# Minibinder contacts with a Trichonephila clavipes SCAN box protein

The binder covered a largely helical surface of a SCAN box domain-containing protein from Trichonephila clavipes, where aromatic and aliphatic side chains lay among charged ones. The starting design was an 83-residue minibinder with three helices. All structures and effects on binding were computed, and none was measured.

Target sequence: MNVLKEFWVSHLLGLLPQEITQLIARSPEQEARDYDHGRSLLLKRFKLTPEKFRQLFVTHQKCSDKTWRDFYQEVQTFFKGWIEGLDVKTFDKLQDLMIADQMKKRAPVEFKEHHLDDWPSINCPVELAERLEEFEDVRRTLKQKTHTLTPVR

Starting binder: HHHHHHHDEEREEALQKIQLFLYRFFELQDRVEEAVAARGGGLSEEELLRYAQRQLRRNFSESSTSEFQAAVRRFLELERERQ

Folding the sequences together gives this model.
Amino acid sequence: MNVLKEFWVSHLLGLLPQEITQLIARSPEQEARDYDHGRSLLLKRFKLTPEKFRQLFVTHQKCSDKTWRDFYQEVQTFFKGWIEGLDVKTFDKLQDLMIADQMKKRAPVEFKEHHLDDWPSINCPVELAERLEEFEDVRRTLKQKTHTLTPVR
Amino acid sequence: HHHHHHHDEEREEALQKIQLFLYRFFELQDRVEEAVAARGGGLSEEELLRYAQRQLRRNFSESSTSEFQAAVRRFLELERERQ
């Protein structure tokens, strides 16, 4: 097991320029040999995030010079990056994520703007539904006030 | 203007290639280590390395590896130009 971790680290460092390998090498010696630490530094340096993989999954186009099997493998990679990055391990969690994603497509722009910082992390459909209903109740209340106003005189 | 907008798009394209390659690389690592753990032992260090090398060659071509290396160098070059 230790030999495999060293193999992966050694191979990947051999593909990277000195600027990046020096970033990893400047860690304490024991931490520099820990593959999980090196992997984490690369993820951070290159901003591999679940939301980025969701965007790639949704927008990826088939290149005409690649096979359909190639396209399947690429789309599968993006999907897994999204799902595994959110630690989704059960069908119930996947169902919630997919339902929430569908609901988000129809959310009012004003609601999304209120949640810009945490939008990718709102993935519970029941909570999302409750928040959306509260937002729309305020809008209905404002509309009811405009329809029921009578002249003060 | 066009020069900054063009370099921003090129930098993002390079970054996406890096991200795709690294994710595929780490995913392969996870699959191989899981398969080895499921086997429960019985392979020498030499056999483990041969298996890992075979899996790497099966999943990554020389051209895809070269494209990754070029994308990393290009991304870093463009980052320096932004300060």
């Amino acid at each position: 097991m230790n030999v495999l971790k060293e193999f992966w680290v050694s191979h990947l460092l051999g593909l990277l320029p000195q600027e990046i390998t020096q970033l990893i090498a400047r860690s304490p010696e024991q931490e520099a040999r820990d593959y999980d630490h090196g992997r984490s530094l690369l993820l951070k340096r290159f901003k591999l995030t679940p939301e980025k993989f969701r965007q790639l999954f949704v927008t990826h186009q088939k290149c005409s010079d690649k096979t359909w099997r190639d396209f399947y493998q690429e789309v599968q990679t993006f999907f897994k990056g999204w799902i595994e990055g959110l630690d989704v391990k059960t069908f119930d969690k996947l169902q919630d994520l997919m339902i929430a994603d569908q609901m988000k497509k129809r959310a009012p722009v004003e609601f999304k703007e209120h949640h810009l910082d945490d939008w990718p992390s709102i993935n519970c459909p029941v909570e999302l539904a409750e928040r959306l209903e509260e937002f729309e109740d305020v809008r209905r209340t404002l509309k009811q006030k405009t329809h029921t106003l009578t002249p003060v005189r | 203007h066009h020069h900054h907008h063009h370099h921003d798009e090129e930098r993002e394209e390079a970054l996406q290639k890096i991200q795709l390659f690294l994710y595929r690389f780490f995913e392969l690592q996870d699959r191989v280590e899981e398969a080895v753990a499921a086997r429960g032992g019985g392979l020498s260090e030499e056999e483990l390395l041969r298996y890992a090398q075979r899996q790497l060659r099966r999943n990554f071509s020389e051209s895809s590896t070269s494209e990754f290396q070029a994308a990393v160098r290009r991304f870093l070059e463009l980052e320096r130009e932004r300060q």

Each candidate was made from the running best and compared with it. Below, replaced residues belong to the binder, and the residues they touched belong to the target.

## Around the target's Phe46 and Trp8

The first candidate combined p.Gln19Asp and p.Glu79Gln. Gln19 had hydrogen-bonded to the backbone of Phe46 and Lys47, while Glu79 had formed a salt bridge with Arg45. The pair was predicted to weaken binding greatly. Asp19 touched Phe46 and Leu48 without those hydrogen bonds, and Gln79 made no lasting contact. Aspartate is shorter than glutamine and has no side-chain hydrogen donor, which may explain the loss.

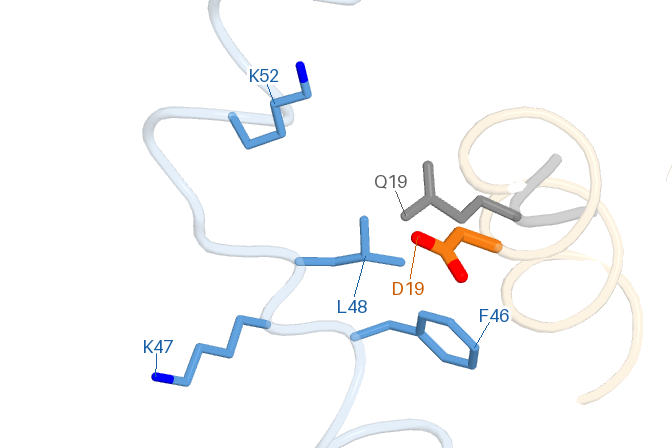
The p.Gln19Asp site with target Phe46, Lys47, Leu48 and Lys52, showing the old side chain in gray, the new one in orange and the target's residues in blue. In every panel, a dashed line is a polar contact in that particular model; the text goes by what most predictions agree on, which may be fewer bonds.

Next, p.Phe25Tyr and p.Arg80Ala altered a ring lying against Trp8, His11 and Leu12 and an arginine paired with Glu19. Predicted binding stayed about the same. Tyr25 added hydrogen bonds to His11 and the Trp8 backbone, while Ala80 lost the salt bridge. The effects were either small or offsetting.

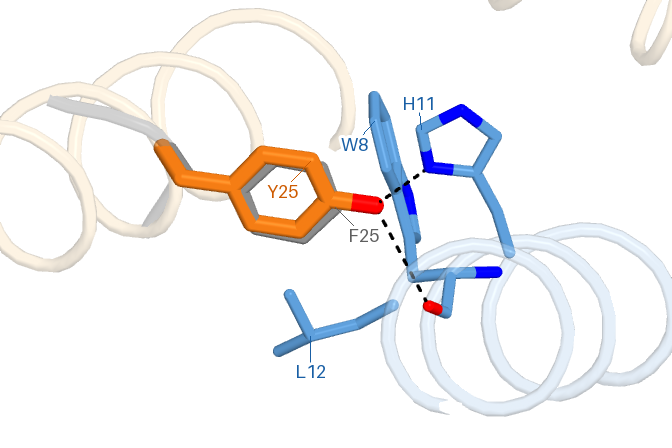
The p.Phe25Tyr site with target Trp8, His11 and Leu12, with the old binder superimposed on the new pose.

The replacements p.Leu22Ser and p.Gln53Tyr involved a leucine nestled among Leu12, Phe46 and Leu48 and a glutamine touching Phe7. They were predicted to weaken binding. Tyr53 still met Phe7, but Ser22 only grazed Leu48, and the binder's Glu79 lost its salt bridge. Small, polar serine probably left the hydrophobic site underfilled.

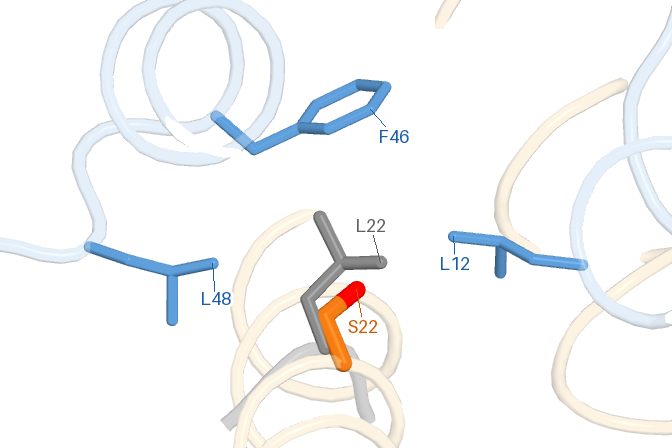
The p.Leu22Ser site with target Leu12, Phe46 and Leu48.

The same leucine was changed by p.Leu22Arg, alongside p.Leu48Ile at a helix 2 residue touching Leu4. This candidate was predicted to weaken binding severely. Its placement on the target was too uncertain to assign contacts. Forcing a charge among nonpolar side chains was a plausible cause.

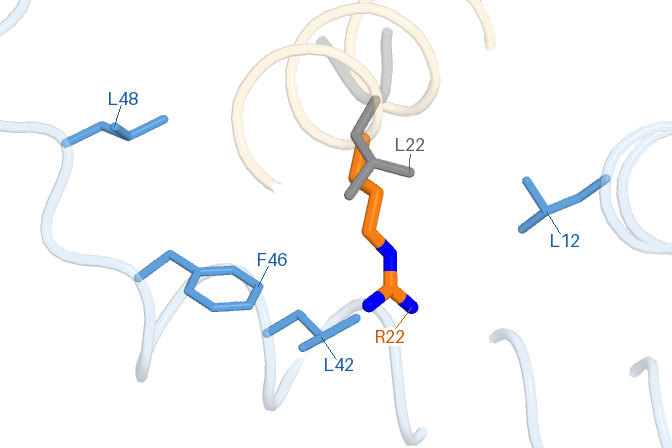
The p.Leu22Arg site with target Leu12, Leu42, Phe46 and Leu48.

## The middle of binder helix 1

Another candidate carried p.Phe21Tyr and p.Tyr23Lys. Phe21 had touched Leu15, while Tyr23 had rested against Phe53, Thr77 and Gly81 and hydrogen-bonded to Glu84 and the nearby backbone. The pair was predicted to strengthen binding, and both replacements entered the running best. Tyr21 still touched Leu15. Lys23 kept the packing and formed a salt bridge with Glu84, although the binder's Glu27 now lay near that acid too. Lysine's long stem and positive tip probably suited the site, but its contribution was not isolated.

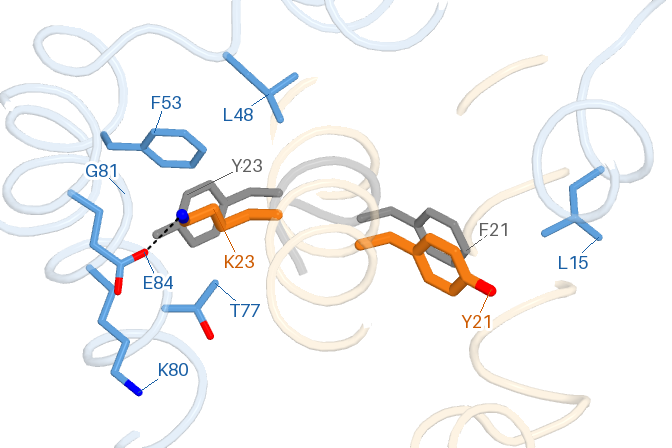
The p.Tyr23Lys and p.Phe21Tyr sites with target Leu15, Phe53, Thr77, Gly81 and Glu84.

In p.Gln16Asn and p.Phe26Leu, the glutamine had touched Leu56 and Phe78 and hydrogen-bonded to His60, and the phenylalanine had met Leu12, Arg39 and Leu43. Little change in binding was predicted. Asn16 retained only Leu56 and Leu26 only Arg39, suggesting that the lost contacts were dispensable.

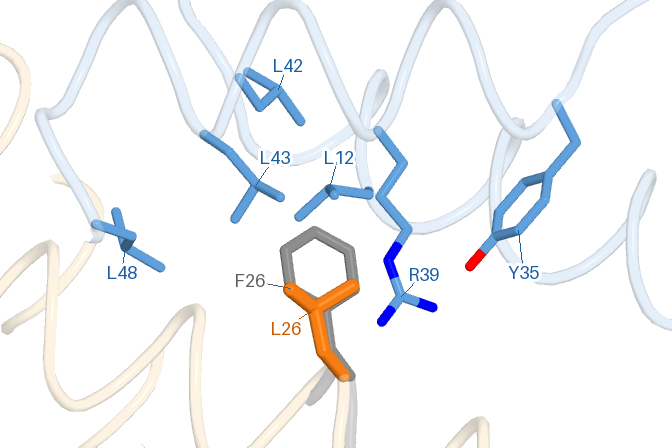
The p.Phe26Leu site with target Leu12, Tyr35, Arg39 and Leu43.

The pair p.Phe25Leu and p.Gln29Phe moved an aromatic ring one turn along the helix. Phe25 had covered Trp8, His11 and Leu12, while Gln29 had touched Trp8 and hydrogen-bonded to Tyr35. This was predicted to strengthen binding, and both replacements were carried forward. Leu25 touched only His11, while Phe29 lay against Trp8, Leu12 and Tyr35. The binder's Phe26 also reached Leu42. The new arrangement may have fitted this hydrophobic patch better, though neither replacement could be credited alone.

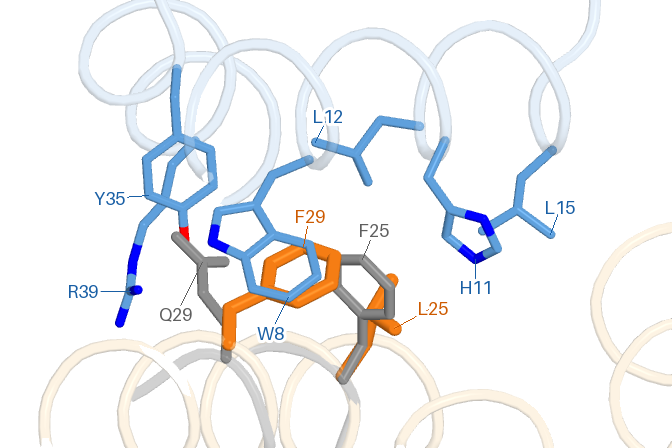
The p.Gln29Phe and p.Phe25Leu sites with target Trp8, His11, Leu12 and Tyr35.

With p.Phe26Tyr and p.Leu49Ser, the original partners were Arg39, Leu42 and Leu43 for the ring, and Val3 and Phe7 for the leucine. Predicted binding hardly moved. Tyr26 traded Leu43 for Tyr35, and Ser49 only brushed Phe7, so a large side chain seemed unnecessary at position 49.

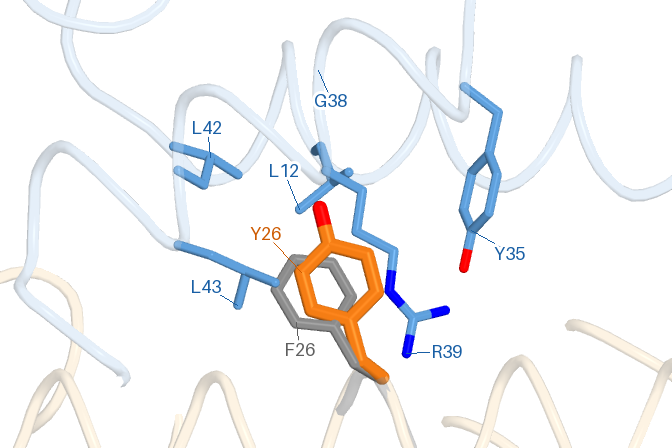
The p.Phe26Tyr site with target Tyr35, Arg39, Leu42 and Leu43.

That same ring was replaced in p.Phe26Pro, together with p.Phe75Leu at a helix 3 residue touching Phe46. The combination was predicted to weaken binding sharply. Leu75 still reached Phe46, but Pro26 touched only Tyr35, and the binder's Gln19 lost its hydrogen bonds to the target backbone. Proline cannot donate a backbone hydrogen bond and probably distorted helix 1.

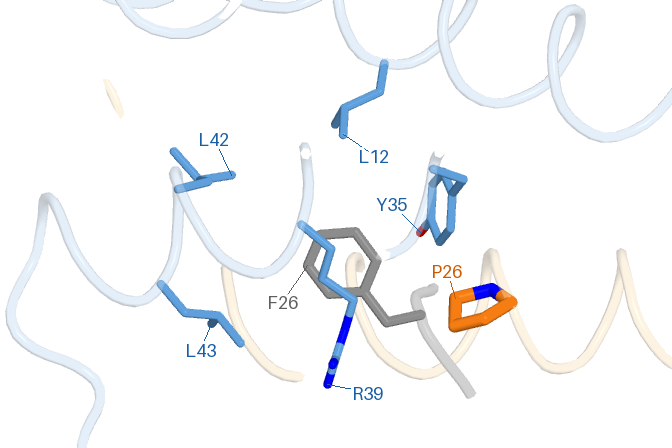
The p.Phe26Pro site with target Tyr35, Arg39, Leu42 and Leu43.

The replacements p.Phe29Leu and p.Leu49Phe changed the ring against Trp8, Leu12 and Tyr35 and the leucine against Val3 and Phe7. They left predicted binding essentially unchanged. Leu29 kept Trp8 and Tyr35, and Phe49 kept Phe7. Position 29 apparently did not require a ring.

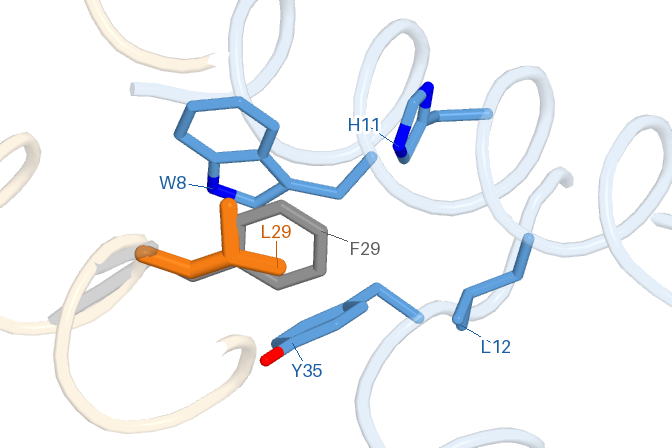
The p.Phe29Leu site with target Trp8, Leu12 and Tyr35.

Then p.Lys23Glu reversed the charge paired with Glu84, while p.Val72Pro altered a valine touching Pro17. Together they were predicted to weaken binding. Glu23 kept its packing but brought a negative charge near Glu84, and Pro72 touched Pro17 and Ile20. Repulsion, strain in helix 3, or both could have been responsible.

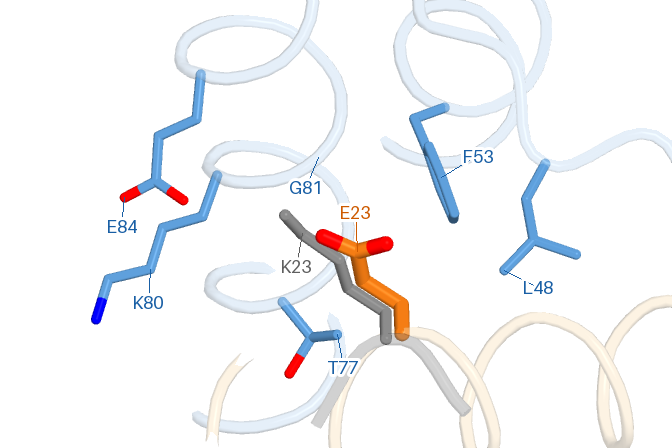
The p.Lys23Glu site with target Phe53, Thr77, Gly81 and Glu84.

## Binder helices 2 and 3 and the adjoining helix 1 face

In p.Leu48Lys and p.Val72Leu, the original residues had touched Val3 and Pro17, respectively. The prediction showed no clear change in binding. Both contacts survived, and Leu72 also reached Phe46. Lysine's carbon stem presumably stood in for leucine.

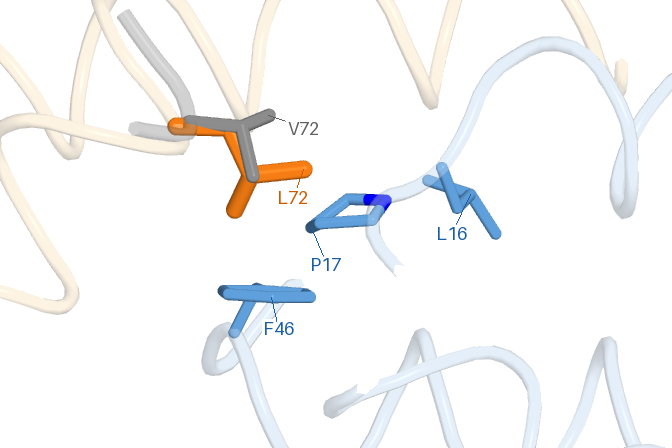
The p.Val72Leu site with target Leu16, Pro17 and Phe46.

The pair p.Glu45Ile and p.Glu79Val removed acids that had touched Val3 and paired with Arg45, respectively. Binding was predicted to remain similar. Ile45 stayed against Val3, while Val79 scarcely reached Arg45. The salt bridge thus seemed expendable, pointing to p.Gln19Asp as the likelier cause of the first candidate's decline.

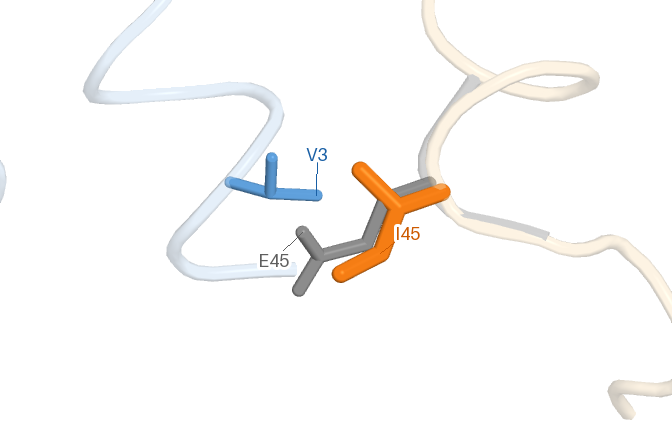
The p.Glu45Ile site with target Val3.

Next came p.Leu22Met, at the leucine against Phe46 and Leu48, and p.Arg80Glu, at the partner of Glu19. Their predicted effect on binding was negligible. Met22 lay against Leu42 and Leu48, and Glu80 had no persistent partner. Unlike serine or arginine, methionine probably preserved the nonpolar filling.

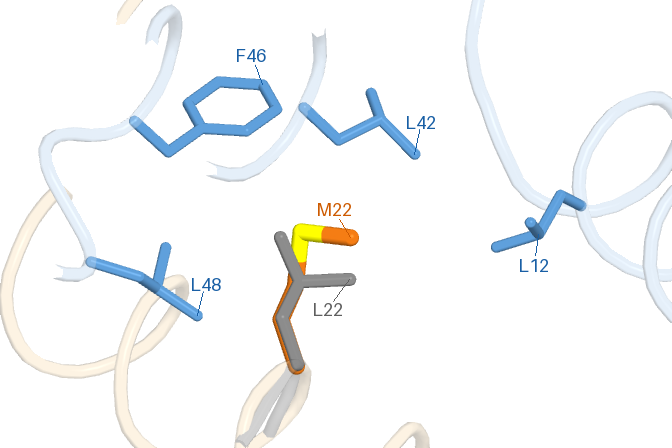
The p.Leu22Met site with target Leu12, Leu42, Phe46 and Leu48.

The replacements p.Phe29Ile and p.Leu56Ala shrank the ring against Trp8, Leu12 and Tyr35 and a leucine against Phe7 and His11. Predicted binding again held steady. Ile29 retained Trp8 and Tyr35, while Ala56 only skimmed His11, suggesting that bulk at position 56 added little.

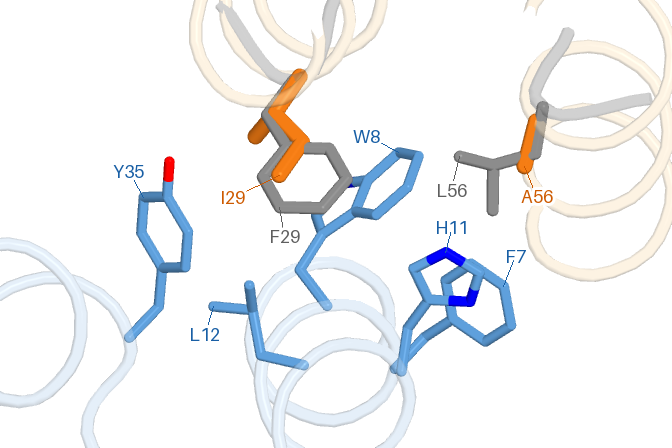
The p.Phe29Ile and p.Leu56Ala sites with target Phe7, Trp8, His11, Leu12 and Tyr35.

That ring was also changed by p.Phe29Lys, with p.Phe75Tyr at the residue touching Phe46. The candidate roughly matched the running best in predicted binding. Tyr75 kept its contact, and Lys29 lay against Trp8 and Tyr35, presumably through its stem. The binder's Asp30 lost a salt bridge with Arg39 at no evident cost.

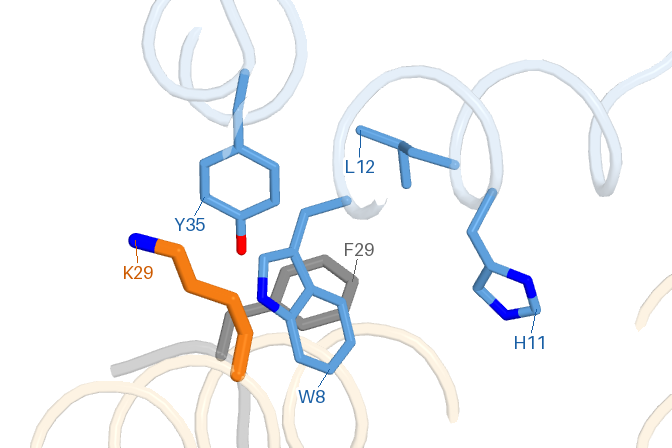
The p.Phe29Lys site with target Trp8, Leu12 and Tyr35.

In p.Leu20Ile and p.Leu49Ile, the first leucine had touched Glu74, Thr77 and Phe78, and the second Val3 and Phe7. These replacements were predicted to weaken binding. Ile49 kept its partners, but Ile20 retained only Phe78. Since position 49 had tolerated serine and phenylalanine, isoleucine's branching near the backbone at position 20 was the likelier problem.

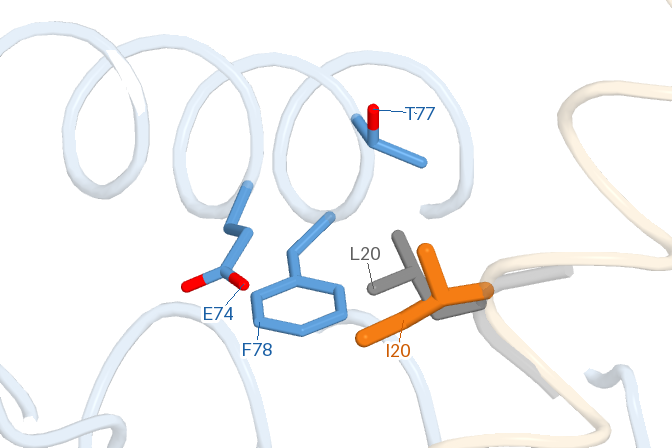
The p.Leu20Ile site with target Glu74, Thr77 and Phe78.

A candidate paired p.Phe26Tyr, at the ring against Arg39, Leu42 and Leu43, with p.Ala52Gly, at a residue touching Phe7 and Trp8. No appreciable shift in binding was predicted. Tyr26 met Leu12, Tyr35 and Arg39, while Gly52 made only faint contacts. The alanine's methyl group appeared to contribute little.

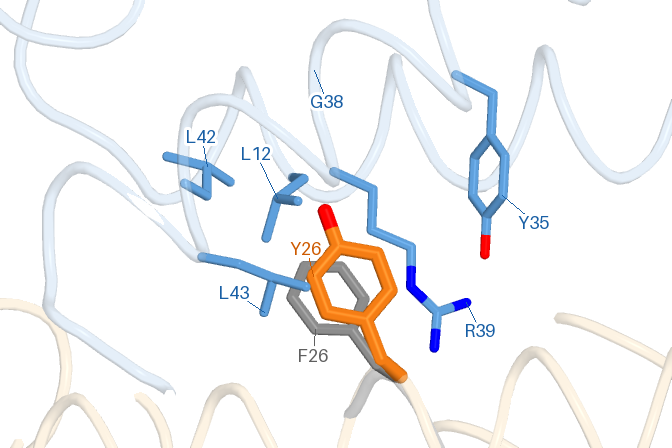
The p.Phe26Tyr site with target Leu12, Tyr35, Arg39, Leu42 and Leu43.

## The interface as a whole

The best design carried p.Phe21Tyr, p.Tyr23Lys, p.Phe25Leu and p.Gln29Phe. It had a confidently modelled interface and was predicted to bind far more strongly than the starting design.

Final binder: HHHHHHHDEEREEALQKIQLYLKRLFELFDRVEEAVAARGGGLSEEELLRYAQRQLRRNFSESSTSEFQAAVRRFLELERERQ

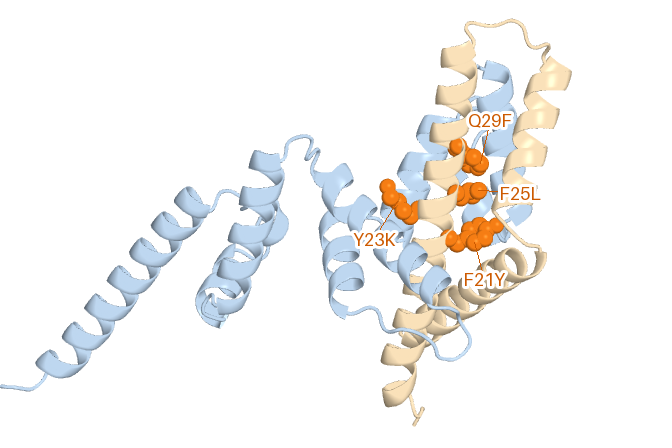
The final complex, with the target in pale blue, the binder in pale orange and the side chains that differ from the start as orange spheres.

Because replacements came in pairs, preferences at single positions remained inferences. The predictions favored an interface carried by binder helix 1: glutamine at 19 to hydrogen-bond to the target's Phe46–Lys47 backbone, leucine at 20 against Thr77 and Phe78, leucine or methionine at 22 beside Leu48, and lysine at 23 facing Glu84. They also favored leucine at binder position 25 with phenylalanine at 29 over the target's Trp8 patch, although leucine, isoleucine and lysine served about as well at 29.

The positions tried on binder helices 2 and 3 were mostly permissive, including the salt bridges from 79 and 80. The predictions argued against aspartate at 19, isoleucine at 20, serine or arginine at 22, a negative charge at 23, and proline within the contacting helices.